How can a nanobody grip a surface where charged side chains, which are comfortable in water, sit beside hydrophobic ones that prefer burial? This site on a MIP18 family-like domain-containing protein mixes both kinds across helices, strands and loops, so a binder has to accommodate both shape and charge.

Target sequence: MTKRQVEAVLRGVMDPELGVNIVDLGLIYKIEINEQETMSKVRIVMTLTTPGCPLGGWFVDKVTEAVAEGLKLDKSQVTVEISFDPPWNQELMSEEAKAQLGF

Starting nanobody: QVQLVESGGGSVQAGGSLRLSCAASGNPSRLWSMGWFRQGPGKEREGVASIIRSDGSTYYTDSVKGRFTISQDNAKNTIYLQMNSLKPEDTAMYFCAGDIFYGEVTANPDEFSYWGRGTQVTVSS

Backbone model:
Amino acid sequence: MTKRQVEAVLRGVMDPELGVNIVDLGLIYKIEINEQETMSKVRIVMTLTTPGCPLGGWFVDKVTEAVAEGLKLDKSQVTVEISFDPPWNQELMSEEAKAQLGF
Amino acid sequence: QVQLVESGGGSVQAGGSLRLSCAASGNPSRLWSMGWFRQGPGKEREGVASIIRSDGSTYYTDSVKGRFTISQDNAKNTIYLQMNSLKPEDTAMYFCAGDIFYGEVTANPDEFSYWGRGTQVTVSS
Repeated sequence: MTKRQVEAVLRGVMDPELGVNIVDLGLIYKIEINEQETMSKVRIVMTLTTPGCPLGGWFVDKVTEAVAEGLKLDKSQVTVEISFDPPWNQELMSEEAKAQLGF
Repeated sequence: QVQLVESGGGSVQAGGSLRLSCAASGNPSRLWSMGWFRQGPGKEREGVASIIRSDGSTYYTDSVKGRFTISQDNAKNTIYLQMNSLKPEDTAMYFCAGDIFYGEVTANPDEFSYWGRGTQVTVSS
């Protein structure tokens, strides 16, 4: 599997409050793929637009499910971590997302 | 989406020089890294050189070290590949690539999500 395939799956995950996919919002920091002969693992580091967002657990679950289903992996092969280092800011959004959200 | 447009390809005799350019548009401020790849007829795409835009860290494949130089002009969202002492084996379609995710410098094509259409470089004996 490739980083591009993982990114494509993540672009299908929408922020339920903003209606924009999480890649265009700049929420995805890293996609790491460890290919092994018998098992591949995917590690995703992501952030939230605010540190106190109550949807953090929901995002971890939603992203885990989306990646596992989209790449035909067991959920144990997918790790999603929330990081605020660096903190999110609006410059991380795509130009399309900024336009859609009025920035 | 990020769009990448290469230019500067052409035909040159062995020993000659060419300078490739790749202009990024569509959302270039999100690019973490950019690089040059090449693909000869019937061959797999291989990494040539790459650069981390924030700190200028570079990678070169062994076959081009000392002959090729990657550089950047971040005000123009453009990278360059200066190719000197060209050899017939450098003949290939050259592609610009970009990645928006944090990471170390790499020339692995699987680490890049955005690709240009390519520019042909032909080196004759």

All structures and binding effects here are computed by a model, not measured. Numbering runs sequentially along each chain and follows no antibody scheme. Each round makes swaps in the binder's CDR loops and is compared with the template, the best design so far.

## Round 1: Positions 26, 101 and 113

Problem: What happens when G26L in CDR1 joins F101Y and S113Y in CDR3?

Solution: Predicted affinity decreases. In the template, Phe101 rests against the target's Lys3, Glu7, Ile28 and Ile31, Ser113 hydrogen-bonds to target Glu7, and Gly26 grazes target Glu95. Every swap adds bulk, which may crowd the interface, but the variant cannot be placed reliably enough to tell. The starting design stays as the template.

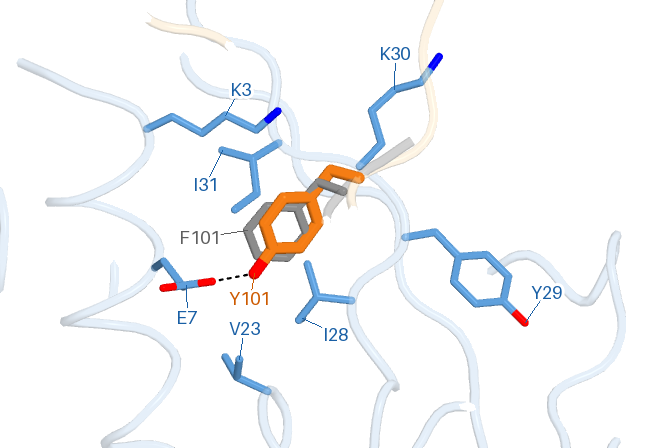
F101Y among target Lys3, Glu7, Ile28 and Ile31, with the old side chain gray, the new one orange and target residues blue. Throughout, dashed lines are the polar contacts of just the one model drawn; a bond that most other predictions lack is treated as absent in the text.

## Round 2: Positions 30, 101 and 114

Problem: How does the binder fare with R30L in CDR1 plus F101G and Y114A in CDR3?

Solution: It underperforms badly in silico and is set aside. The template's Arg30 hydrogen-bonds to the backbone of target Val23 and Leu92, and its Tyr114 to target Arg11. Leucine and alanine side chains cannot make such bonds, and glycine removes the Phe101 ring entirely. With the new binding geometry uncertain, no single loss can be blamed.

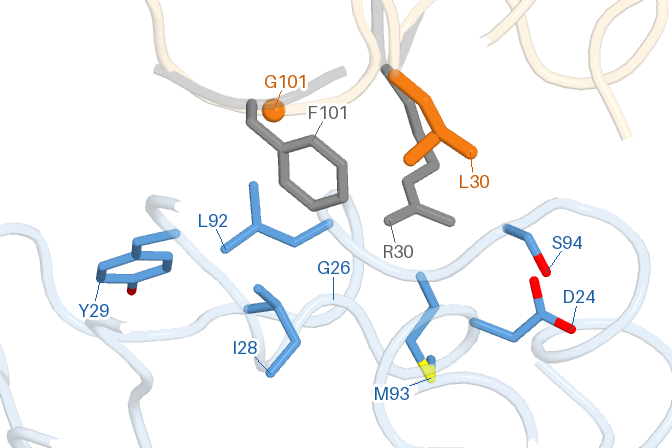
R30L and F101G laid onto the template's pose, near target Ile28, Tyr29, Leu92 and Ser94.

## Round 3: Positions 101, 110 and 114

Problem: What do F101Y, D110N and Y114D, all in CDR3, do together?

Solution: The predicted effect is negative, so the template stands. Binder Asp110 only skims target Thr2, Lys3 and Arg4, whereas the two aromatic residues make firmer contacts. A hydroxyl at 101 may sit poorly beside the target's isoleucines, and aspartate at 114 lacks tyrosine's reach, though the variant's own contacts are unresolved.

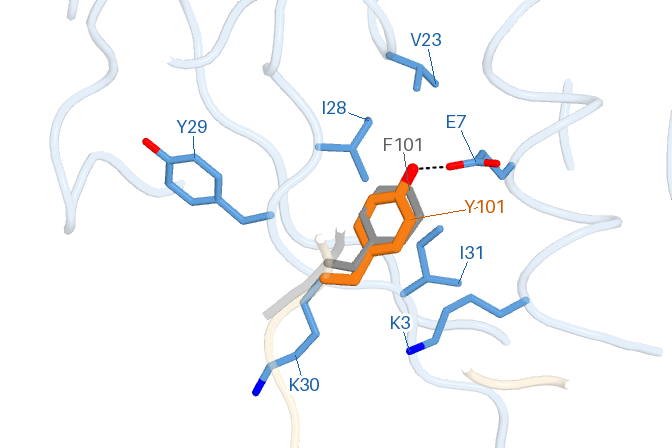
F101Y beside target Lys3, Glu7, Ile28 and Ile31.

## Round 4: Positions 53, 101 and 113

Problem: What follows from R53K in CDR2 combined with F101L and S113A?

Solution: A much weaker binder is expected, and no swap is kept. Binder Arg53 has no consistent target partner. Leucine keeps position 101 hydrophobic but gives up the flat ring, and alanine removes the hydroxyl from Ser113, a partner of target Glu7. These two are likelier causes, although no dependable complex emerges.

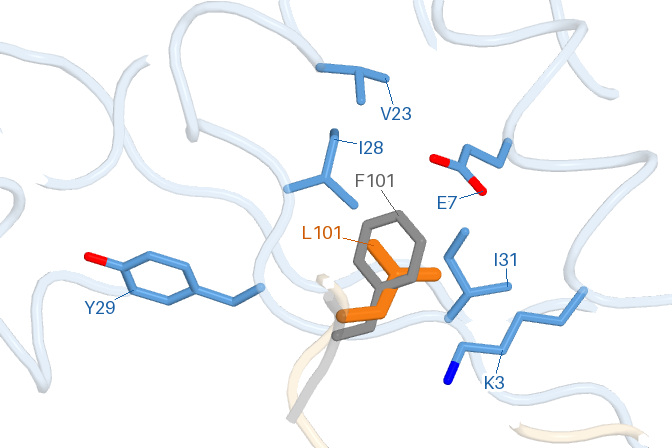
F101L with target Lys3, Glu7, Ile28 and Ile31.

## Round 5: Positions 99, 110 and 114

Problem: How does the design respond to D99N, D110Y and Y114K in CDR3?

Solution: Predicted affinity decreases sharply, leaving the template unchanged. Binder Asp99 forms a salt bridge with target Lys3. The swaps remove two acids and add a base opposite a target helix bearing Lys3, Arg4 and Arg11. A charge mismatch is plausible, but the variant's placement is uncertain.

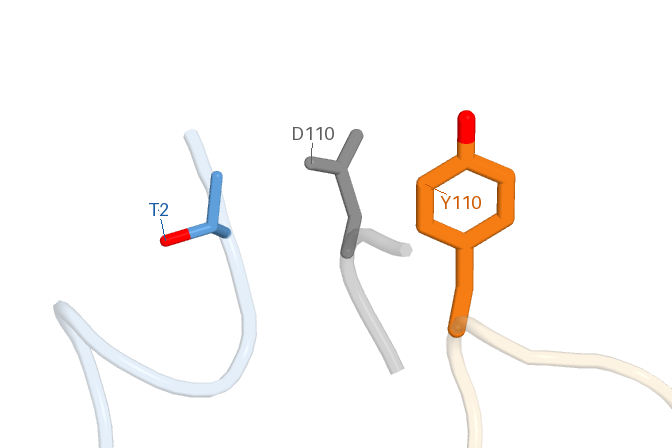
D110Y near target Thr2.

## Round 6: Position 99

Problem: What does D99Q do on its own?

Solution: The variant underperforms in silico and is dropped. Neutral glutamine cannot reproduce the salt bridge between binder Asp99 and target Lys3. Its actual contacts are unclear, but this isolated swap suggests that negative charge helps here, with the caveat that glutamine is also longer.

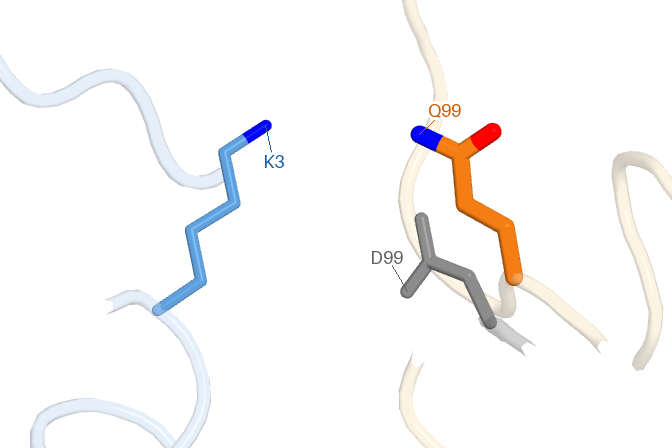
D99Q next to target Lys3.

## Round 7: Positions 27, 30 and 101

Problem: Where do N27L and R30N in CDR1, together with F101K, take the design?

Solution: The predicted effect is strongly negative, and the template remains. Binder Asn27 originally leans on target Glu95, and Arg30 on target Leu92 and Ser94. Both change while lysine brings a charge to the position facing target Lys3, Ile28 and Ile31. Repulsion or charge burial could be costly, though there is no trustworthy geometry to check.

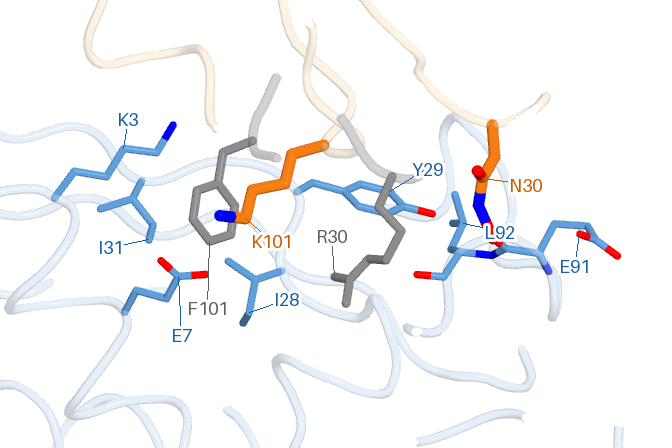
F101K and R30N with target Lys3, Ile28, Ile31 and Leu92.

## Round 8: Positions 99, 102 and 107

Problem: What comes of making D99E, Y102R and A107V in CDR3?

Solution: Predicted affinity increases greatly, and this variant becomes the template. Like the tyrosine before it, binder Arg102 makes a backbone-to-backbone hydrogen bond with target Tyr29 and lies against Tyr29 and Pro86, though it leaves target Lys30. Binder Glu99 loses the bridge to target Lys3 and sits near the like-charged target Glu7. Position 107 has no stable contact before or after.

These local changes do not explain the gain. Elsewhere, new hydrogen bonds join binder Gln1 to target Asp24 and Glu96, and binder Asn27 to the backbone of target Glu91. They may contribute, but no single swap earns the credit.

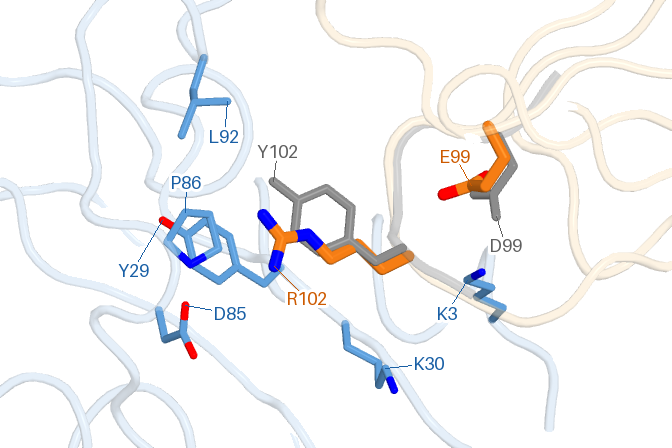
Y102R and D99E with target Lys3, Tyr29, Lys30 and Pro86.

## Round 9: Position 99

Problem: What is the effect of E99D, which restores the original aspartate?

Solution: The predicted effect is positive, and Asp99 joins Arg102 and Val107 in the template. The salt bridge to target Lys3 returns, although target Glu7 remains close and binder Asn27 stops leaning on target Glu95. Since both acids carry the same charge, the shorter one probably positions it better in this setting.

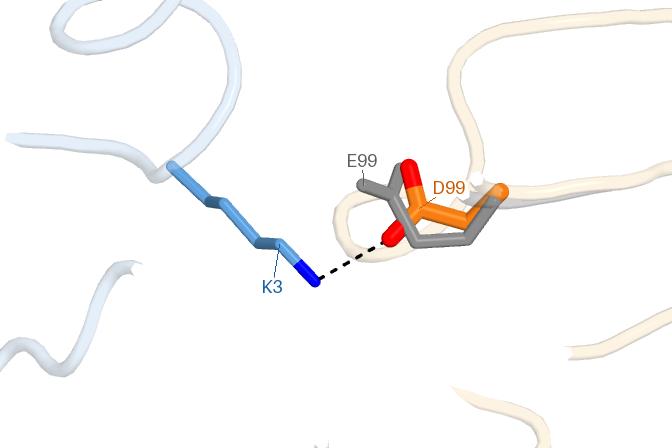
E99D beside target Lys3.

## Round 10: Positions 100, 101 and 114

Problem: How do the CDR3 swaps I100P, F101I and Y114W play out?

Solution: The variant underperforms heavily in silico and is discarded. Binder Ile101 still meets target Ile28 and Ile31, and position 100 stays marginal, but Trp114 loses tyrosine's hydrogen bond to target Arg11. The binder shifts, bringing its Arg102 near the like-charged target Lys30 and breaking the hydrogen bonds from its Gln1. Proline's rigid backbone and the altered side-chain shapes may reseat the loop.

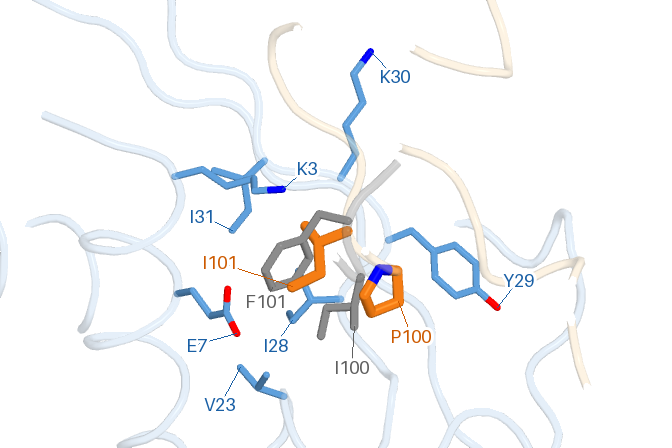
F101I and I100P among target Val23, Ile28, Tyr29, Lys30 and Ile31.

## Round 11: Positions 99, 110 and 113

Problem: What results from D99Y, D110S and S113D?

Solution: This is expected to be a far weaker binder, so the template holds. Tyrosine cannot replace the salt bridge from binder Asp99 to target Lys3, and Asp113 puts an acid where serine bonded to the acidic target Glu7. Poor charge pairing is a reasonable inference, though the modelled arrangement is unreliable.

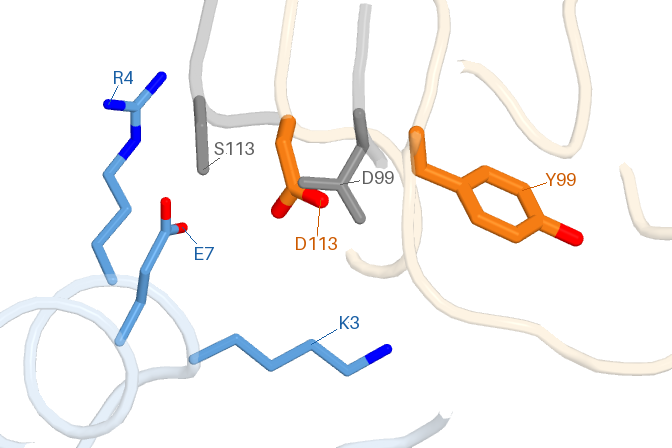
S113D and D99Y near target Lys3, Arg4 and Glu7.

## Round 12: Positions 26, 27 and 102

Problem: How does a variant with G26L, N27L and R102Q compare?

Solution: Predicted affinity decreases steeply, and nothing carries forward. Binder Gln102 preserves the backbone bond to target Tyr29 while trading target Pro86 for Lys30, and position 26 still just brushes target Glu95. Binder Leu27 touches target Ser94 but loses asparagine's hydrogen bonds to the backbone of target Glu91 and Met93. Binder Gln1 also releases target Asp24. These polar losses may account for part of the drop.

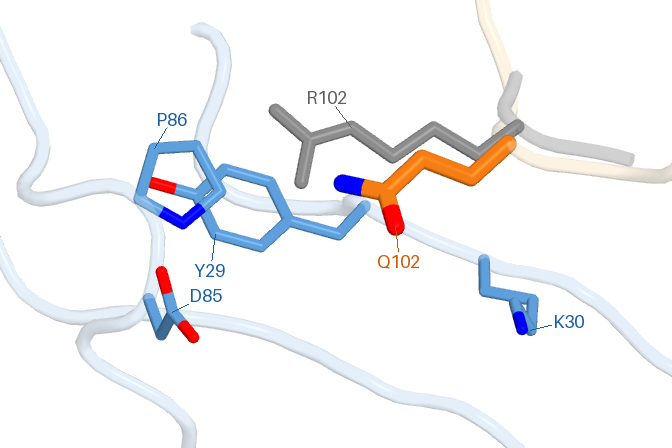
R102Q with target Tyr29, Lys30, Asp85 and Pro86.

## Round 13: Positions 30, 111 and 114

Problem: What happens with R30I in CDR1 and E111K and Y114F in CDR3?

Solution: The predicted effect is negative and large, so the template is retained. Binder Glu111 forms a salt bridge with target Lys3, and lysine could turn that attraction into repulsion. The other swaps remove hydrogen-bonding groups from binder Arg30 and Tyr114. The contributions cannot be separated, and the new interface is undefined.

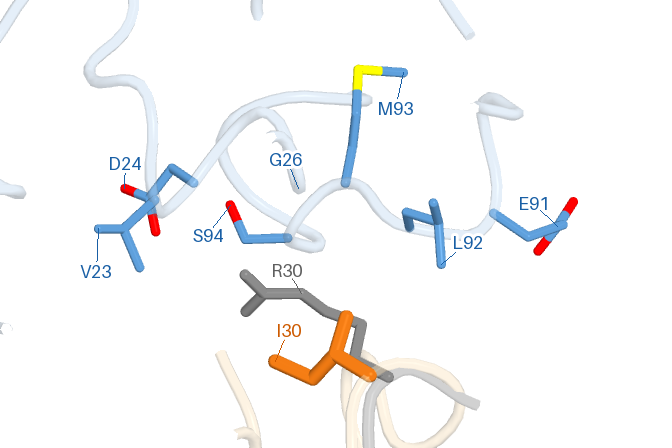
R30I laid onto the template's pose, near target Val23, Leu92, Met93 and Ser94.

## Round 14: Positions 30, 99 and 110

Problem: What do R30S, D99W and D110Q bring?

Solution: The design underperforms by a wide margin in silico and is not kept. Serine is much shorter than binder Arg30, which lies along target Leu92, Met93 and Ser94. Two acids also disappear near target Lys3, one replaced by a bulky ring. Lost charge attraction may matter, but the model settles on no clear binding mode.

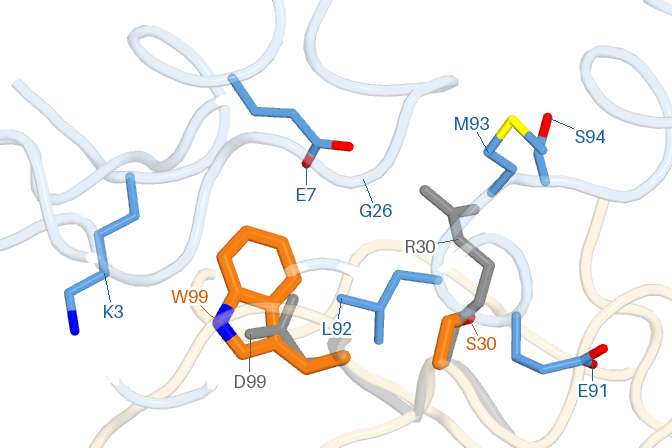
R30S and D99W with target Lys3, Glu7, Leu92 and Ser94.

## Round 15: Position 27

Problem: What does N27Y alone do in CDR1?

Solution: A far weaker binder is expected, so Asn27 stays. Tyrosine rests against target Ser94 but gives up the hydrogen bonds to the backbone of target Glu91 and Met93, and binder Gln1 loses its bond to target Asp24. Leucine behaves similarly in round 12, suggesting that a compact amide suits this stretch of backbone better than a more hydrophobic side chain.

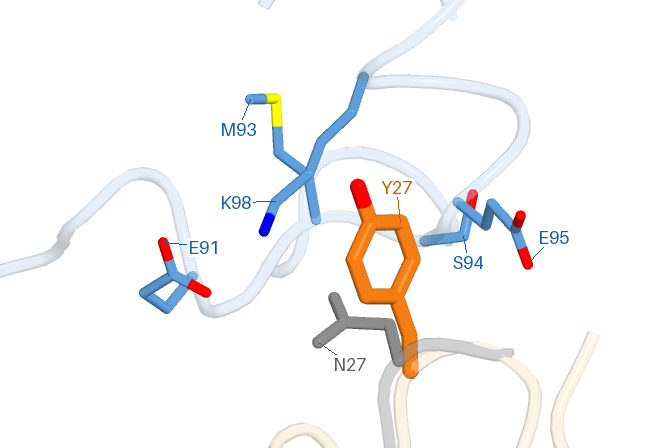
N27Y beside target Glu91, Met93, Ser94 and Glu95.

## Round 16: Position 108

Problem: What does N108D alone do in CDR3?

Solution: Predicted affinity is essentially unchanged, and the template keeps Asn108. Neither residue contacts the target consistently, although binder Asn27 regains contact with target Glu95. An extra negative charge seems to offer little without a partner.

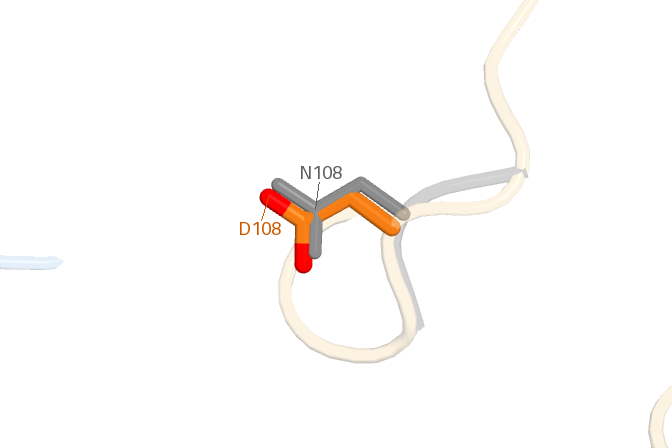
N108D, with no target residue close enough to be drawn.

## Round 17: Positions 30, 101 and 110

Problem: How does the binder fare with R30L, F101D and D110T?

Solution: Predicted affinity decreases greatly, and the swaps are dropped. Leucine lacks the groups that binder Arg30 offers to the target backbone, and threonine alters a peripheral contact. Aspartate at 101 replaces a hydrophobic ring with a charge beside target Ile28, Ile31 and Glu7. That looks unfavorable, although the variant's position is too uncertain to confirm it.

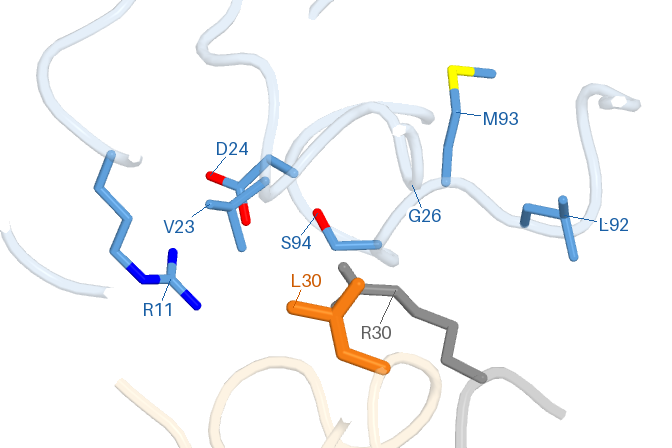
R30L near target Val23, Asp24, Leu92 and Ser94.

## Round 18: Positions 102, 110 and 112

Problem: What follows from R102K, D110Y and F112Q in CDR3?

Solution: The predicted effect is strongly negative, so the template stands. Lysine keeps the charge of binder Arg102, which adjoins target Tyr29 and Pro86, while binder Asp110 and Phe112 only graze the target around Arg4. These contacts do not explain the drop, and the new ones are unresolved. Phe112 might support the loop's own shape.

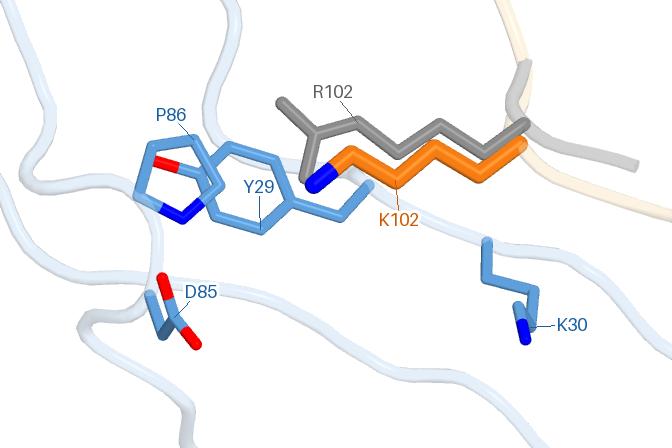
R102K with target Tyr29, Lys30, Asp85 and Pro86.

## Round 19: Positions 26, 30 and 99

Problem: What results from G26N and R30T in CDR1 together with D99E?

Solution: The variant outperforms the template in silico and replaces it. Binder Asn26 has no lasting contact, Thr30 trades arginine's hydrogen bonds for a light touch on target Ser94, and Glu99 merely brushes target Lys3. The binder shifts, losing the hydrogen bonds from its Gln1, while its Asn27 leaves target Glu91 to nestle against target Ser94 and Glu95 and bond to the Glu95 backbone.

The new seating may compensate for these losses, but the contacts alone do not explain the gain. Glutamate ranks below aspartate in round 9, so either its effect depends on context or the other swaps outweigh it.

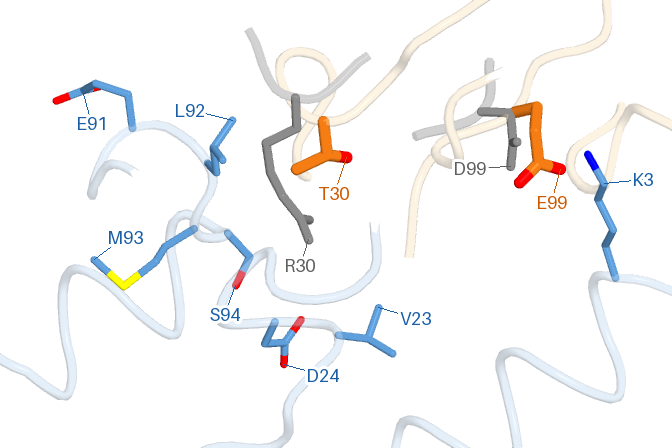
R30T and D99E with target Lys3, Val23, Leu92 and Ser94.

## What this target wants

The best design is the round 19 variant, carrying G26N, R30T, D99E, Y102R and A107V. Its interface is confidently modelled, and it is expected to be a far stronger binder than the starting nanobody.

Final sequence: QVQLVESGGGSVQAGGSLRLSCAASNNPSTLWSMGWFRQGPGKEREGVASIIRSDGSTYYTDSVKGRFTISQDNAKNTIYLQMNSLKPEDTAMYFCAGEIFRGEVTVNPDEFSYWGRGTQVTVSS

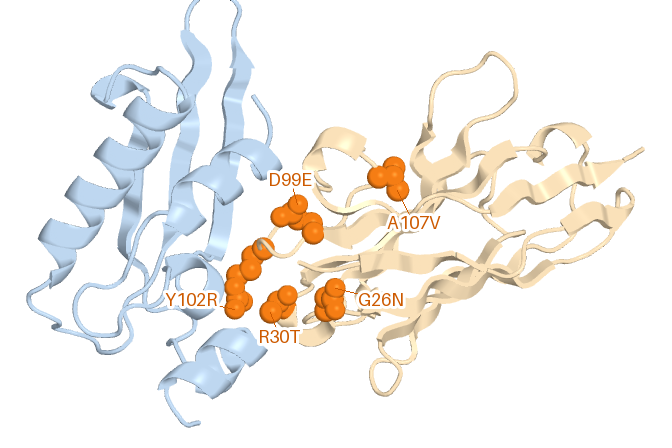
The whole final complex, with the target pale blue, the binder pale orange and side chains that differ from the start as orange spheres.

The predictions favor a hydrophobic contact flanked by polar ones. Binder Phe101 covers target Ile28, Ile31 and Glu7, and every variant replacing it underperforms in silico, though always with other swaps present. Position 102 pairs its backbone with target Tyr29. Several side chains allow this, and the best designs use arginine, which also meets target Pro86. In CDR1, a small amide is favored at position 27, where asparagine engages target Ser94, Glu95 and Glu96.

Along the target's charged helix, binder Glu111 forms a salt bridge with target Lys3, the small Ser113 bonds through its backbone to target Arg4, and Tyr114 hydrogen-bonds to target Glu7. An acid is favored at binder position 99 even without a lasting salt bridge, while Arg30 can give way to threonine in at least one combination.

The predictions argue against hydrophobic bulk at 27 and against losing the acid at 99. More tentatively, because the evidence comes from combined swaps, they disfavor a charge or a smaller side chain at 101, a positive charge at 111, and replacing Ser113 or Tyr114.